# A nanobody interface on lysozyme

The surface of lysozyme covered by this nanobody was a patchwork of helices and loops, offering charged side chains, hydrophobic patches and exposed backbone. All three complementarity-determining regions (CDRs) reached it, along with part of the framework. The structures and changes in binding described here came from computation, and none was measured.

Lysozyme sequence: MPPGELRMGDLGLDLIRHFEGFESEAYQDSVGVWTIGYGHTSNVRSGMVVTDGEAAQLLRGDVRDSAVAVQRRVEVPMLQQEFDALVSWTFNLGQGNLKASTLLKELNAGEHGKVPNEMRRWTRAGGEILDGLVRRRNSEANLWATGELKFDA

Starting nanobody sequence: QVQLQESGGGLVQAGGSLRLSCAASGTILSEFETGWYRQAPGKERELVASILGRHIRTYADSVKGRFTISRDNAKNTVYLQMNSLKPEDTAVYYCAVALGPWGFRSSDYSYWGQGTQVTVSS

Backbone model:
């Protein structure tokens, strides 16, 4: 399917929700930013409360820029599972990293089979490999390759 | 062309606070990993803090609980709030942006500011 016809699916959102965690009541994160739902920060104030459904809607809005970035940058057909996995990856790491990545170069050359390993390369923050990022990249790579969600312990 | 400009350094008494700023041009900081490193005289450059993506943050053990990295996307600026400063925090502080999965390990895939001096007197 052409990337411009794809939209973030439920499997991609479920993957993000697994790793972001859910908070029904607004709280301040470690740097004082008001946060609610699955990491949502826009227009959040003390005392706000959301349901699971409202938080899911906020998340769908929050991933929109990453979905658009994937639609615009990928020049080859994709499966829905591949789109969902790459949008999740882009949402976590930023669209600048997508733009500059070997992942995108290989994908646009038609090398869909190389993308899982390219995703797994992105496990560092602060110069160190983080176990949480390893697990998240593995789930994204598995979704890309198999169309199924798998979460490592 | 990517350029990073640090500011906010200076002389401060032990126990005091400073906030460093790093303004960027030629790149969008929210799209890449951005971090603070420091180098004291006679020592190796070391990570202080980094921010990646929406809210992935890392801190050196020596600064956890005292330093906080944050970002203002509208101003394309990253900050380092430094509280409870100690003489051992005296160093030149550098802002950096990483353009690959290697993080700040490769000079070919990172950009660095000129640095700002922080001096903490006892």
């Amino acid at each position: 399917m052409p990337p411009g016809e794809l939209r973030m699916g439920d499997l991609g959102l479920d993957l993000i929700r697994h790793f972001e965690g859910f908070e029904s009541e607004a709280y301040q994160d470690s740097v004082g930013v008001w946060t609610i739902g699955y990491g949502h920060t826009s227009n959040v104030r003390s005392g706000m409360v959301v349901t699971d459904g409202e938080a899911a809607q906020l998340l769908r809005g929050d991933v929109r820029d990453s979905a658009v970035a994937v639609q615009r940058r990928v020049e080859v057909p994709m499966l829905q599972q591949e789109f969902d996995a790459l949008v999740s990856w882009t949402f976590n790491l930023g669209q600048g990293n997508l733009k500059a990545s070997t992942l995108l170069k290989e994908l646009n050359a038609g090398e869909h089979g190389k993308v899982p390993n390219e995703m797994r390369r992105w496990t560092r923050a602060g110069g160190e490999i983080l176990d949480g990022l390893v697990r998240r990249r593995n789930s994204e790579a598995n979704l890309w390759a198999t169309g199924e969600l798998k979460f490592d312990a | 062309q990517v350029q990073l400009q640090e500011s906010g350094g200076g002389l401060v008494q032990a126990g005091g606070s400073l906030r460093l700023s790093c303004a960027a041009s030629g790149t969008i900081l929210s799209e890449f990993e951005t971090g603070w490193y420091r180098q004291a005289p006679g020592k190796e450059r070391e990570l202080v803090a980094s921010i990646l993506g929406r809210h992935i943050r890392t801190y050196a053990d020596s600064v956890k609980g005292r330093f906080t990295i944050s970002r203002d996307n509208a101003k394309n600026t990253v900050y380092l709030q430094m509280n409870s400063l100690k003489p051992e925090d005296t160093a030149v502080y550098y802002c950096a942006v990483a353009l690959g999965p290697w993080g700040f390990r490769s000079s070919d895939y990172s950009y660095w500011g000129q640095g700002t001096q922080v001096t903490v007197s006892s």

Residues were numbered sequentially along each chain, without an antibody numbering scheme. Every replacement was made in the nanobody, and each variant was built from and compared with the working design, the best one found up to that point.

## Contacts across the CDR loops

The variant E33F/G53Q/W102Y was predicted to bind far worse and was discarded. In CDR1, E33 had lain against lysozyme A125 and hydrogen-bonded to the backbone of its neighbour G126. A phenylalanine side chain cannot form that bond, but the complex could not be modelled reliably, and no single replacement could be blamed.

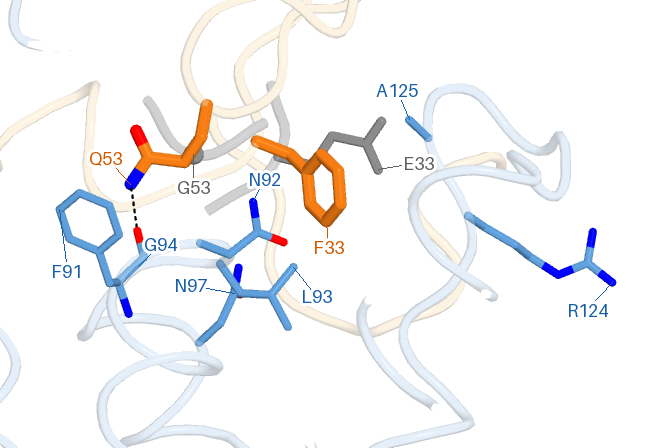
E33F and G53Q near lysozyme N92, L93 and A125, with old side chains in gray, new ones in orange and target residues in blue. Each close-up shows one of several predicted models, with close polar atoms joined by dashes; the discussion ignores those that don't recur across predictions.

With W102D/G103Y in CDR3, computed binding went up, and this became the working design. W102 had only grazed lysozyme R121 and R124, whereas the aspartate rested on the target's S101 and T102 and hydrogen-bonded to the latter, despite the like charge of lysozyme E118 nearby. The tyrosine added contact with lysozyme W122. Either replacement, or both, could have supplied the gain.

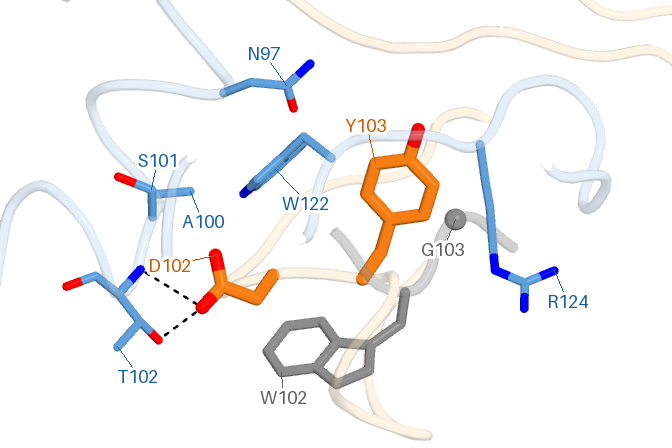
W102D and G103Y near lysozyme S101, T102 and W122, with the old binder laid onto the new pose.

L52V, in CDR2, was predicted to weaken binding sharply and was not kept. The leucine had pressed against lysozyme L93, which the valine scarcely reached. Both are hydrophobic, so the loss suggested that this contact depended on the length and shape of the side chain.

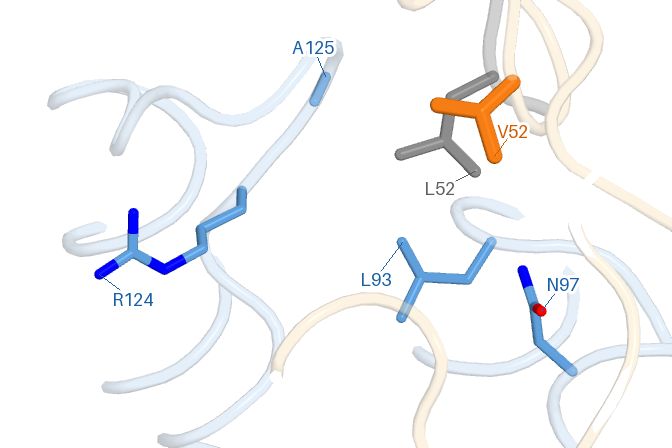
L52V beside lysozyme L93, N97 and A125.

The CDR1 replacement E31P was predicted to bind much worse and was dropped. E31 had rested on lysozyme Q95 and formed backbone-to-backbone hydrogen bonds with the target's G96 and N97. Proline lacks an amide hydrogen and restricts the backbone, so it may have disrupted this pairing, although the variant's own placement was too uncertain to tell.

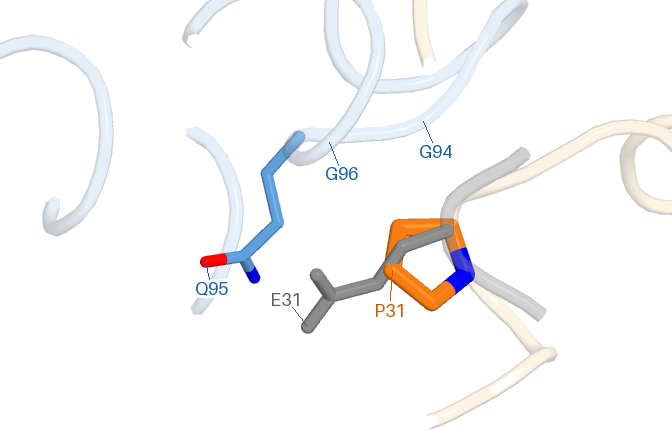
E31P near lysozyme G94, Q95 and G96, with the variant laid onto the earlier design's pose.

## The CDR3 loop

S110L was predicted to boost binding and entered the working design. Neither serine nor leucine made lasting contact with lysozyme, so the contacts did not explain the gain.

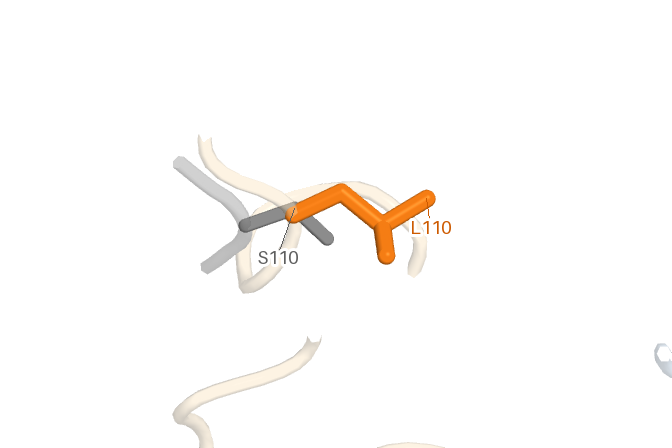
S110L, with no lysozyme residue close enough to be drawn.

L99V/Y103G/Y109D was predicted to bind better and was carried forward. Position 99 brushed lysozyme A100 before and after, and position 109 stayed clear of the target. Restoring glycine at 103 gave up the tyrosine's contact with lysozyme W122 and its hydrogen bond to the target's R124 backbone. However, the nanobody's P101 now settled against lysozyme R121 and W122, and its H55 against lysozyme G39. This repositioning may have outweighed the losses, which included contacts in CDR2, but it could not be assigned to one replacement.

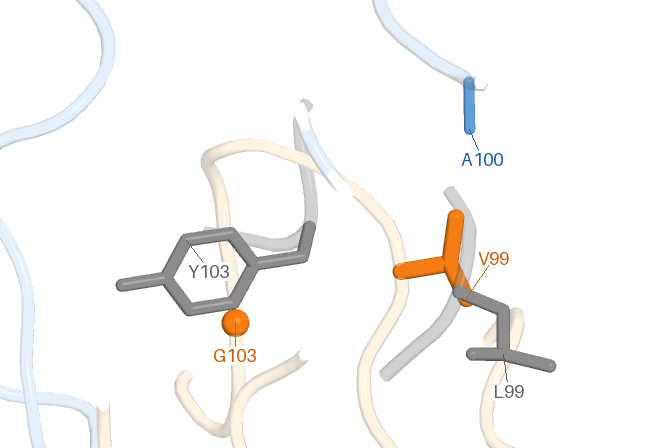
Y103G and L99V with lysozyme A100, the old binder laid onto the new pose.

Computed binding fell steeply with P101N, which was rejected. The proline had fitted against lysozyme R121 and W122, while asparagine only skimmed the target's N97 and W122. Some CDR1 and CDR2 contacts also disappeared, including the salt bridge from the nanobody's R57 to lysozyme D29. The proline ring probably both supplied a nonpolar surface and held the loop in shape.

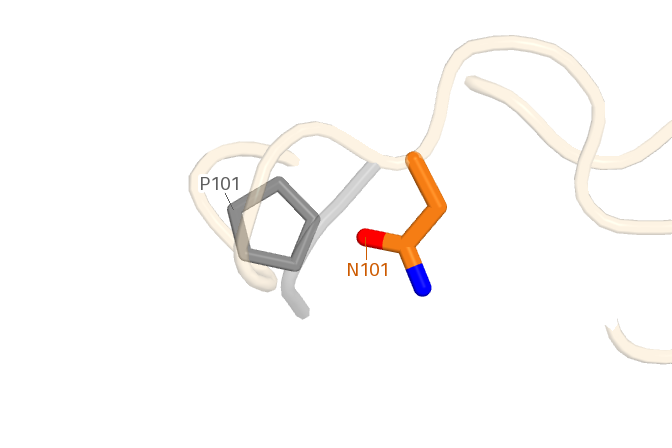
P101N, with the old binder laid onto the new pose and no lysozyme residue near enough to draw.

## CDR2 and the neighbouring loops

E33Q/L52V/R105H was predicted to diminish binding greatly and was set aside. Position 33 moved its hydrogen bond from the backbone of lysozyme G126 to that of R124, and valine again fell short of the target's L93. In CDR3, histidine replaced a like-charge pairing with lysozyme R124 by hydrogen bonds to that residue and the G127 backbone. Any benefit may have been masked by L52V, which had been very costly alone.

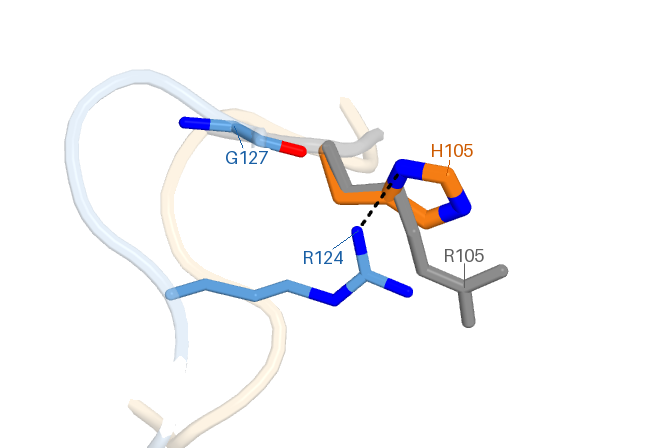
R105H beside lysozyme R124 and G127.

R57I/A98P was predicted to bind far worse, leaving the working design unchanged. R57 had formed a salt bridge with lysozyme D29 and lain along the target's V31, and the shorter, uncharged isoleucine did neither. Proline at 98, in CDR3, lost a faint contact with lysozyme N97, and the nanobody's P101 left the target's R121 and W122. Lost charge pairing and a distorted loop were both plausible causes.

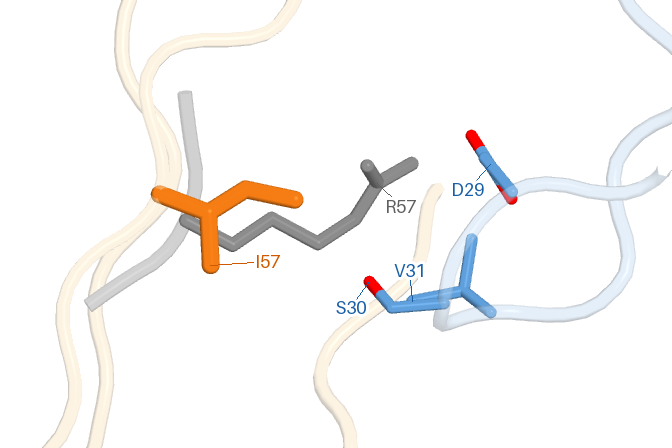
R57I near lysozyme D29, S30 and V31.

S50D brought a large fall in computed binding and was discarded. Like serine, the aspartate hydrogen-bonded to the backbone of lysozyme G126, and it added close contact there. Meanwhile, the nanobody's H55 shifted from lysozyme G39 to E20. The contacts gave no clear explanation, though confining a larger, charged group at this site may have been costly.

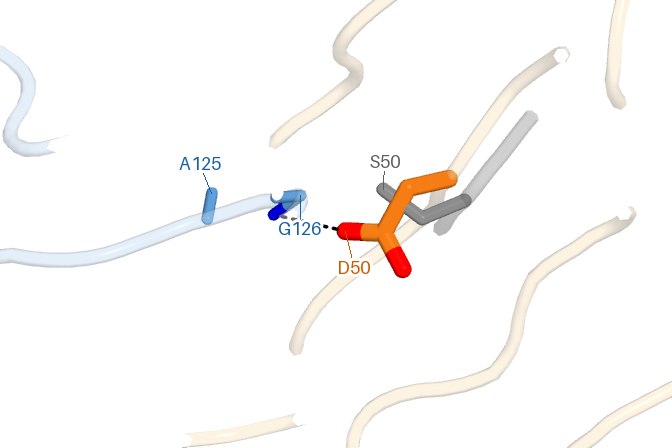
S50D beside lysozyme A125 and G126.

L52I/R57K/P101N was predicted to weaken binding severely and was not adopted. Isoleucine leaned on lysozyme A125 instead of L93, and lysine, although still positive, lost hold of the target's D29 and V31. Asparagine again made only glancing contact with lysozyme W122. Because P101N alone had caused a large loss, the cost of the two conservative replacements remained unknown.

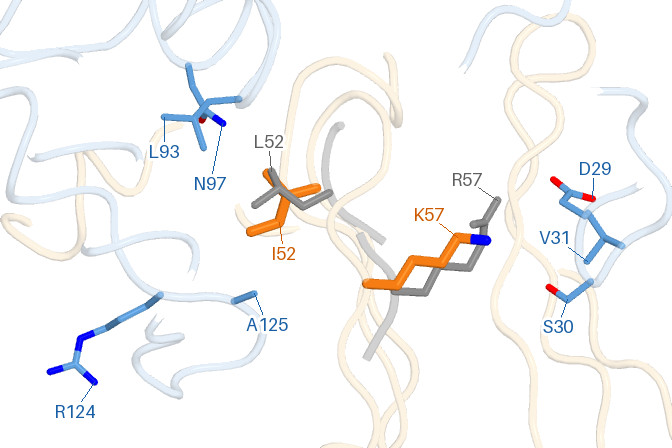
L52I and R57K near lysozyme D29, V31, L93 and A125.

Computed binding also went far down with L52D/H55Q, which was dropped. Aspartate introduced a charge where leucine had met the hydrophobic L93 of lysozyme, and glutamine replaced a histidine that had rested on the target's G39 and hydrogen-bonded to its backbone. Either change might have mattered, but no dependable binding geometry emerged.

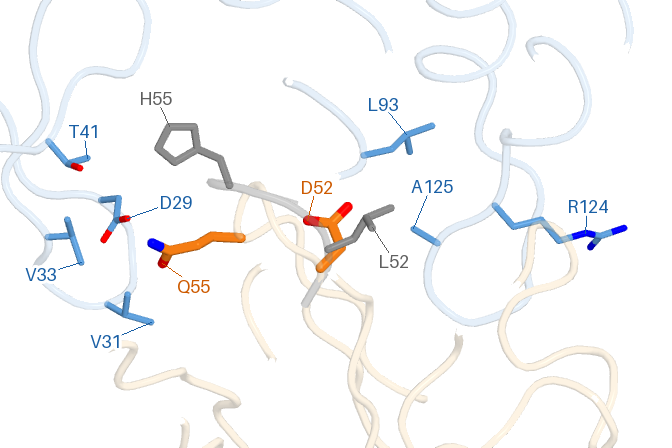
H55Q and L52D near lysozyme D29, T41, L93 and A125.

## Around the target's charged residues

P101V was predicted to bind much worse and was rejected. Valine lost lysozyme R121 and made only marginal contact with W122, while the nanobody's R54 lost its salt bridge to lysozyme D62. Since a nonpolar substitute fared poorly, as the polar asparagine had, proline's shape and rigidity seemed to matter more than hydrophobicity alone.

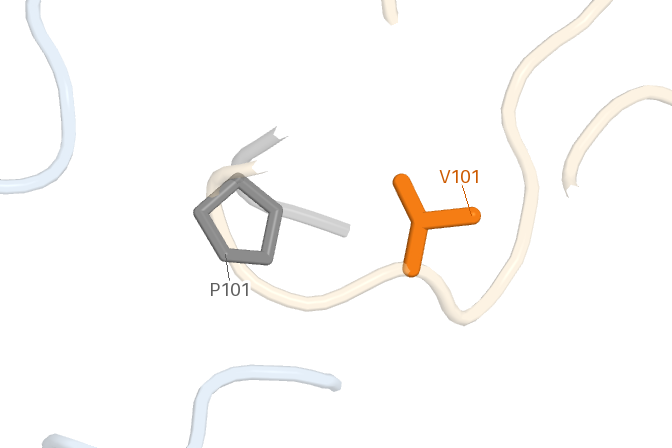
P101V, with the old binder laid onto the new pose and no lysozyme residue within drawing range.

R54K/R105Y was predicted to diminish binding and was not retained. In CDR2, R54 had bridged lysozyme E20 and D62, hydrogen-bonded to the target's Y38 and G39 backbone, and lain against its G39 and F91. Lysine kept only the D62 salt bridge and the G39 hydrogen bond, consistent with its having fewer donors than arginine's flat guanidinium group. The tyrosine, which gave up lysozyme R124 for a light touch on G127, could also have contributed.

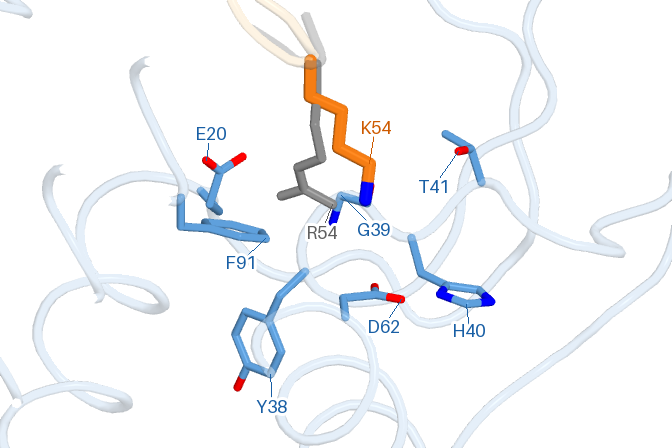
R54K among lysozyme E20, Y38, G39, D62 and F91.

With R105L, computed binding went down, so the arginine stayed. Leucine removed the like charge beside lysozyme R124 but also lost all sustained contact with the target, and the nanobody's R54 parted from lysozyme D62. The arginine's contact was apparently worth more than any repulsion it caused.

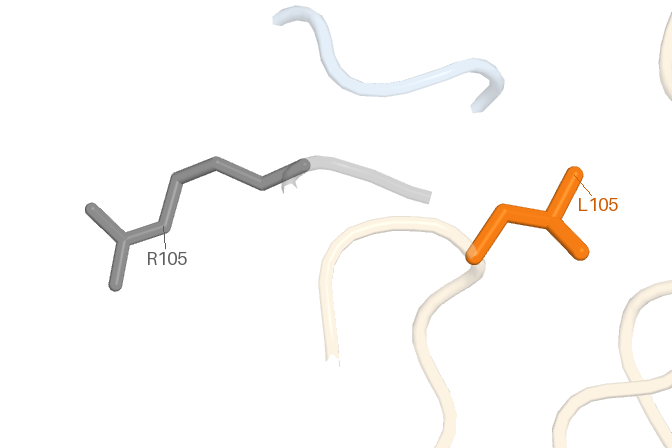
R105L, with the old binder laid onto the new pose and no lysozyme residue close enough to show.

A98L was predicted to weaken binding and was left out. Leucine grazed lysozyme N97 just as alanine had, while the nanobody's E31 and R105 lost close contact with the target's G96 and R124, respectively. The extra bulk may have disturbed the neighbouring loops.

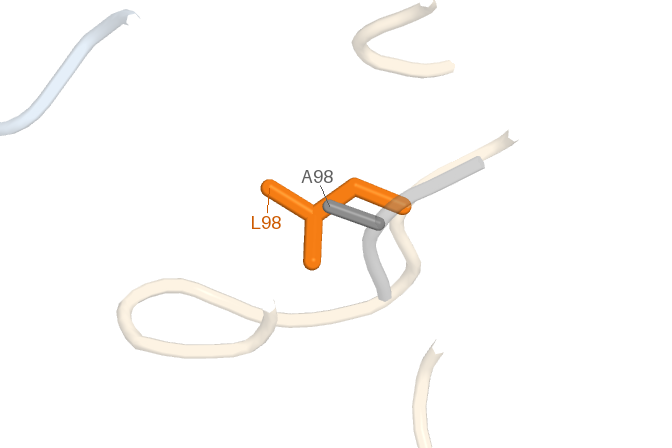
A98L, with no lysozyme residue near enough to appear.

E31G/R54K/P101L was predicted to bind far worse and was discarded. Glycine preserved the backbone hydrogen bonds to lysozyme G96 and N97 but no longer packed against the target's Q95 and G96. Lysine retained only the contact with lysozyme F91, whereas leucine still met the target's R121 and W122. The loss of the polar network at position 54 was a likely contributor, though it was not isolated.

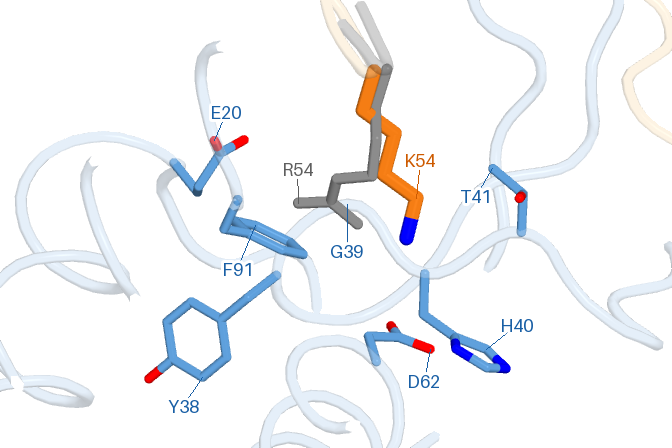
R54K with lysozyme E20, G39, D62 and F91.

I56R, in CDR2, left computed binding essentially unchanged and was not adopted. Isoleucine had lightly touched lysozyme N92, A125, L130 and L133, and arginine lay more fully against the last three. The cost of placing a charge on this hydrophobic patch may have offset the added contact.

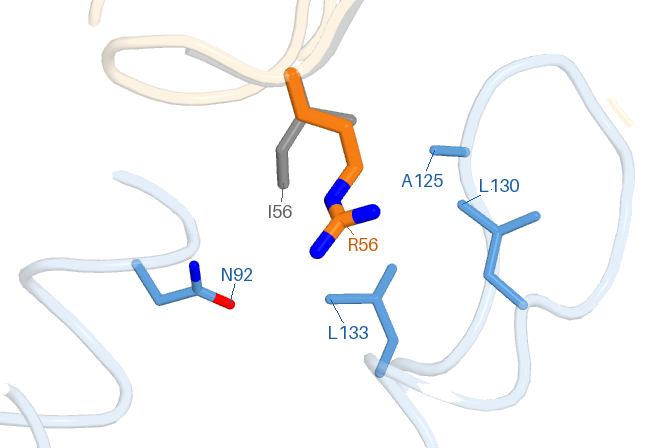
I56R near lysozyme N92, A125, L130 and L133.

## The interface as a whole

The best design carried L99V/W102D/Y109D/S110L, all in CDR3. It was predicted to bind far better than the starting nanobody, and its interface was modelled with confidence.

Final nanobody sequence: QVQLQESGGGLVQAGGSLRLSCAASGTILSEFETGWYRQAPGKERELVASILGRHIRTYADSVKGRFTISRDNAKNTVYLQMNSLKPEDTAVYYCAVAVGPDGFRSSDDLYWGQGTQVTVSS

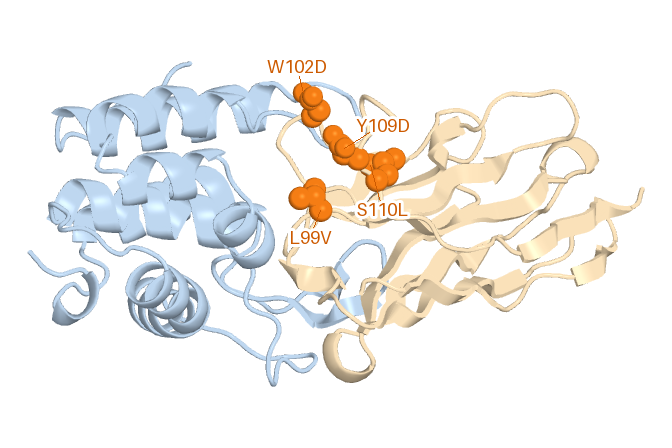
The final complex, with lysozyme in pale blue, the nanobody in pale orange and side chains that differ from the start as orange spheres.

The predictions favored refining CDR3 while preserving the main contacts. None of the retained replacements made firm contact with lysozyme in the final model, so their effect may have been indirect. Single replacements supported leucine at nanobody position 52 against lysozyme L93, proline at 101 against lysozyme R121 and W122, and a small, neutral serine at 50 by the target's G126. They also supported alanine at 98, arginine at 105 despite the neighbouring lysozyme R124, and a residue at 31 able to pair with the target's G96 and N97 backbone.

Combined replacements suggested, less directly, keeping arginine at 54 for lysozyme E20 and D62, arginine at 57 for lysozyme D29, and the hydrogen bonds from the nanobody's E33 and H55 to the target's backbone. The predictions disfavored proline at 31, charge at 50, a shorter side chain at 52, bulk at 98 and loss of the ring at 101.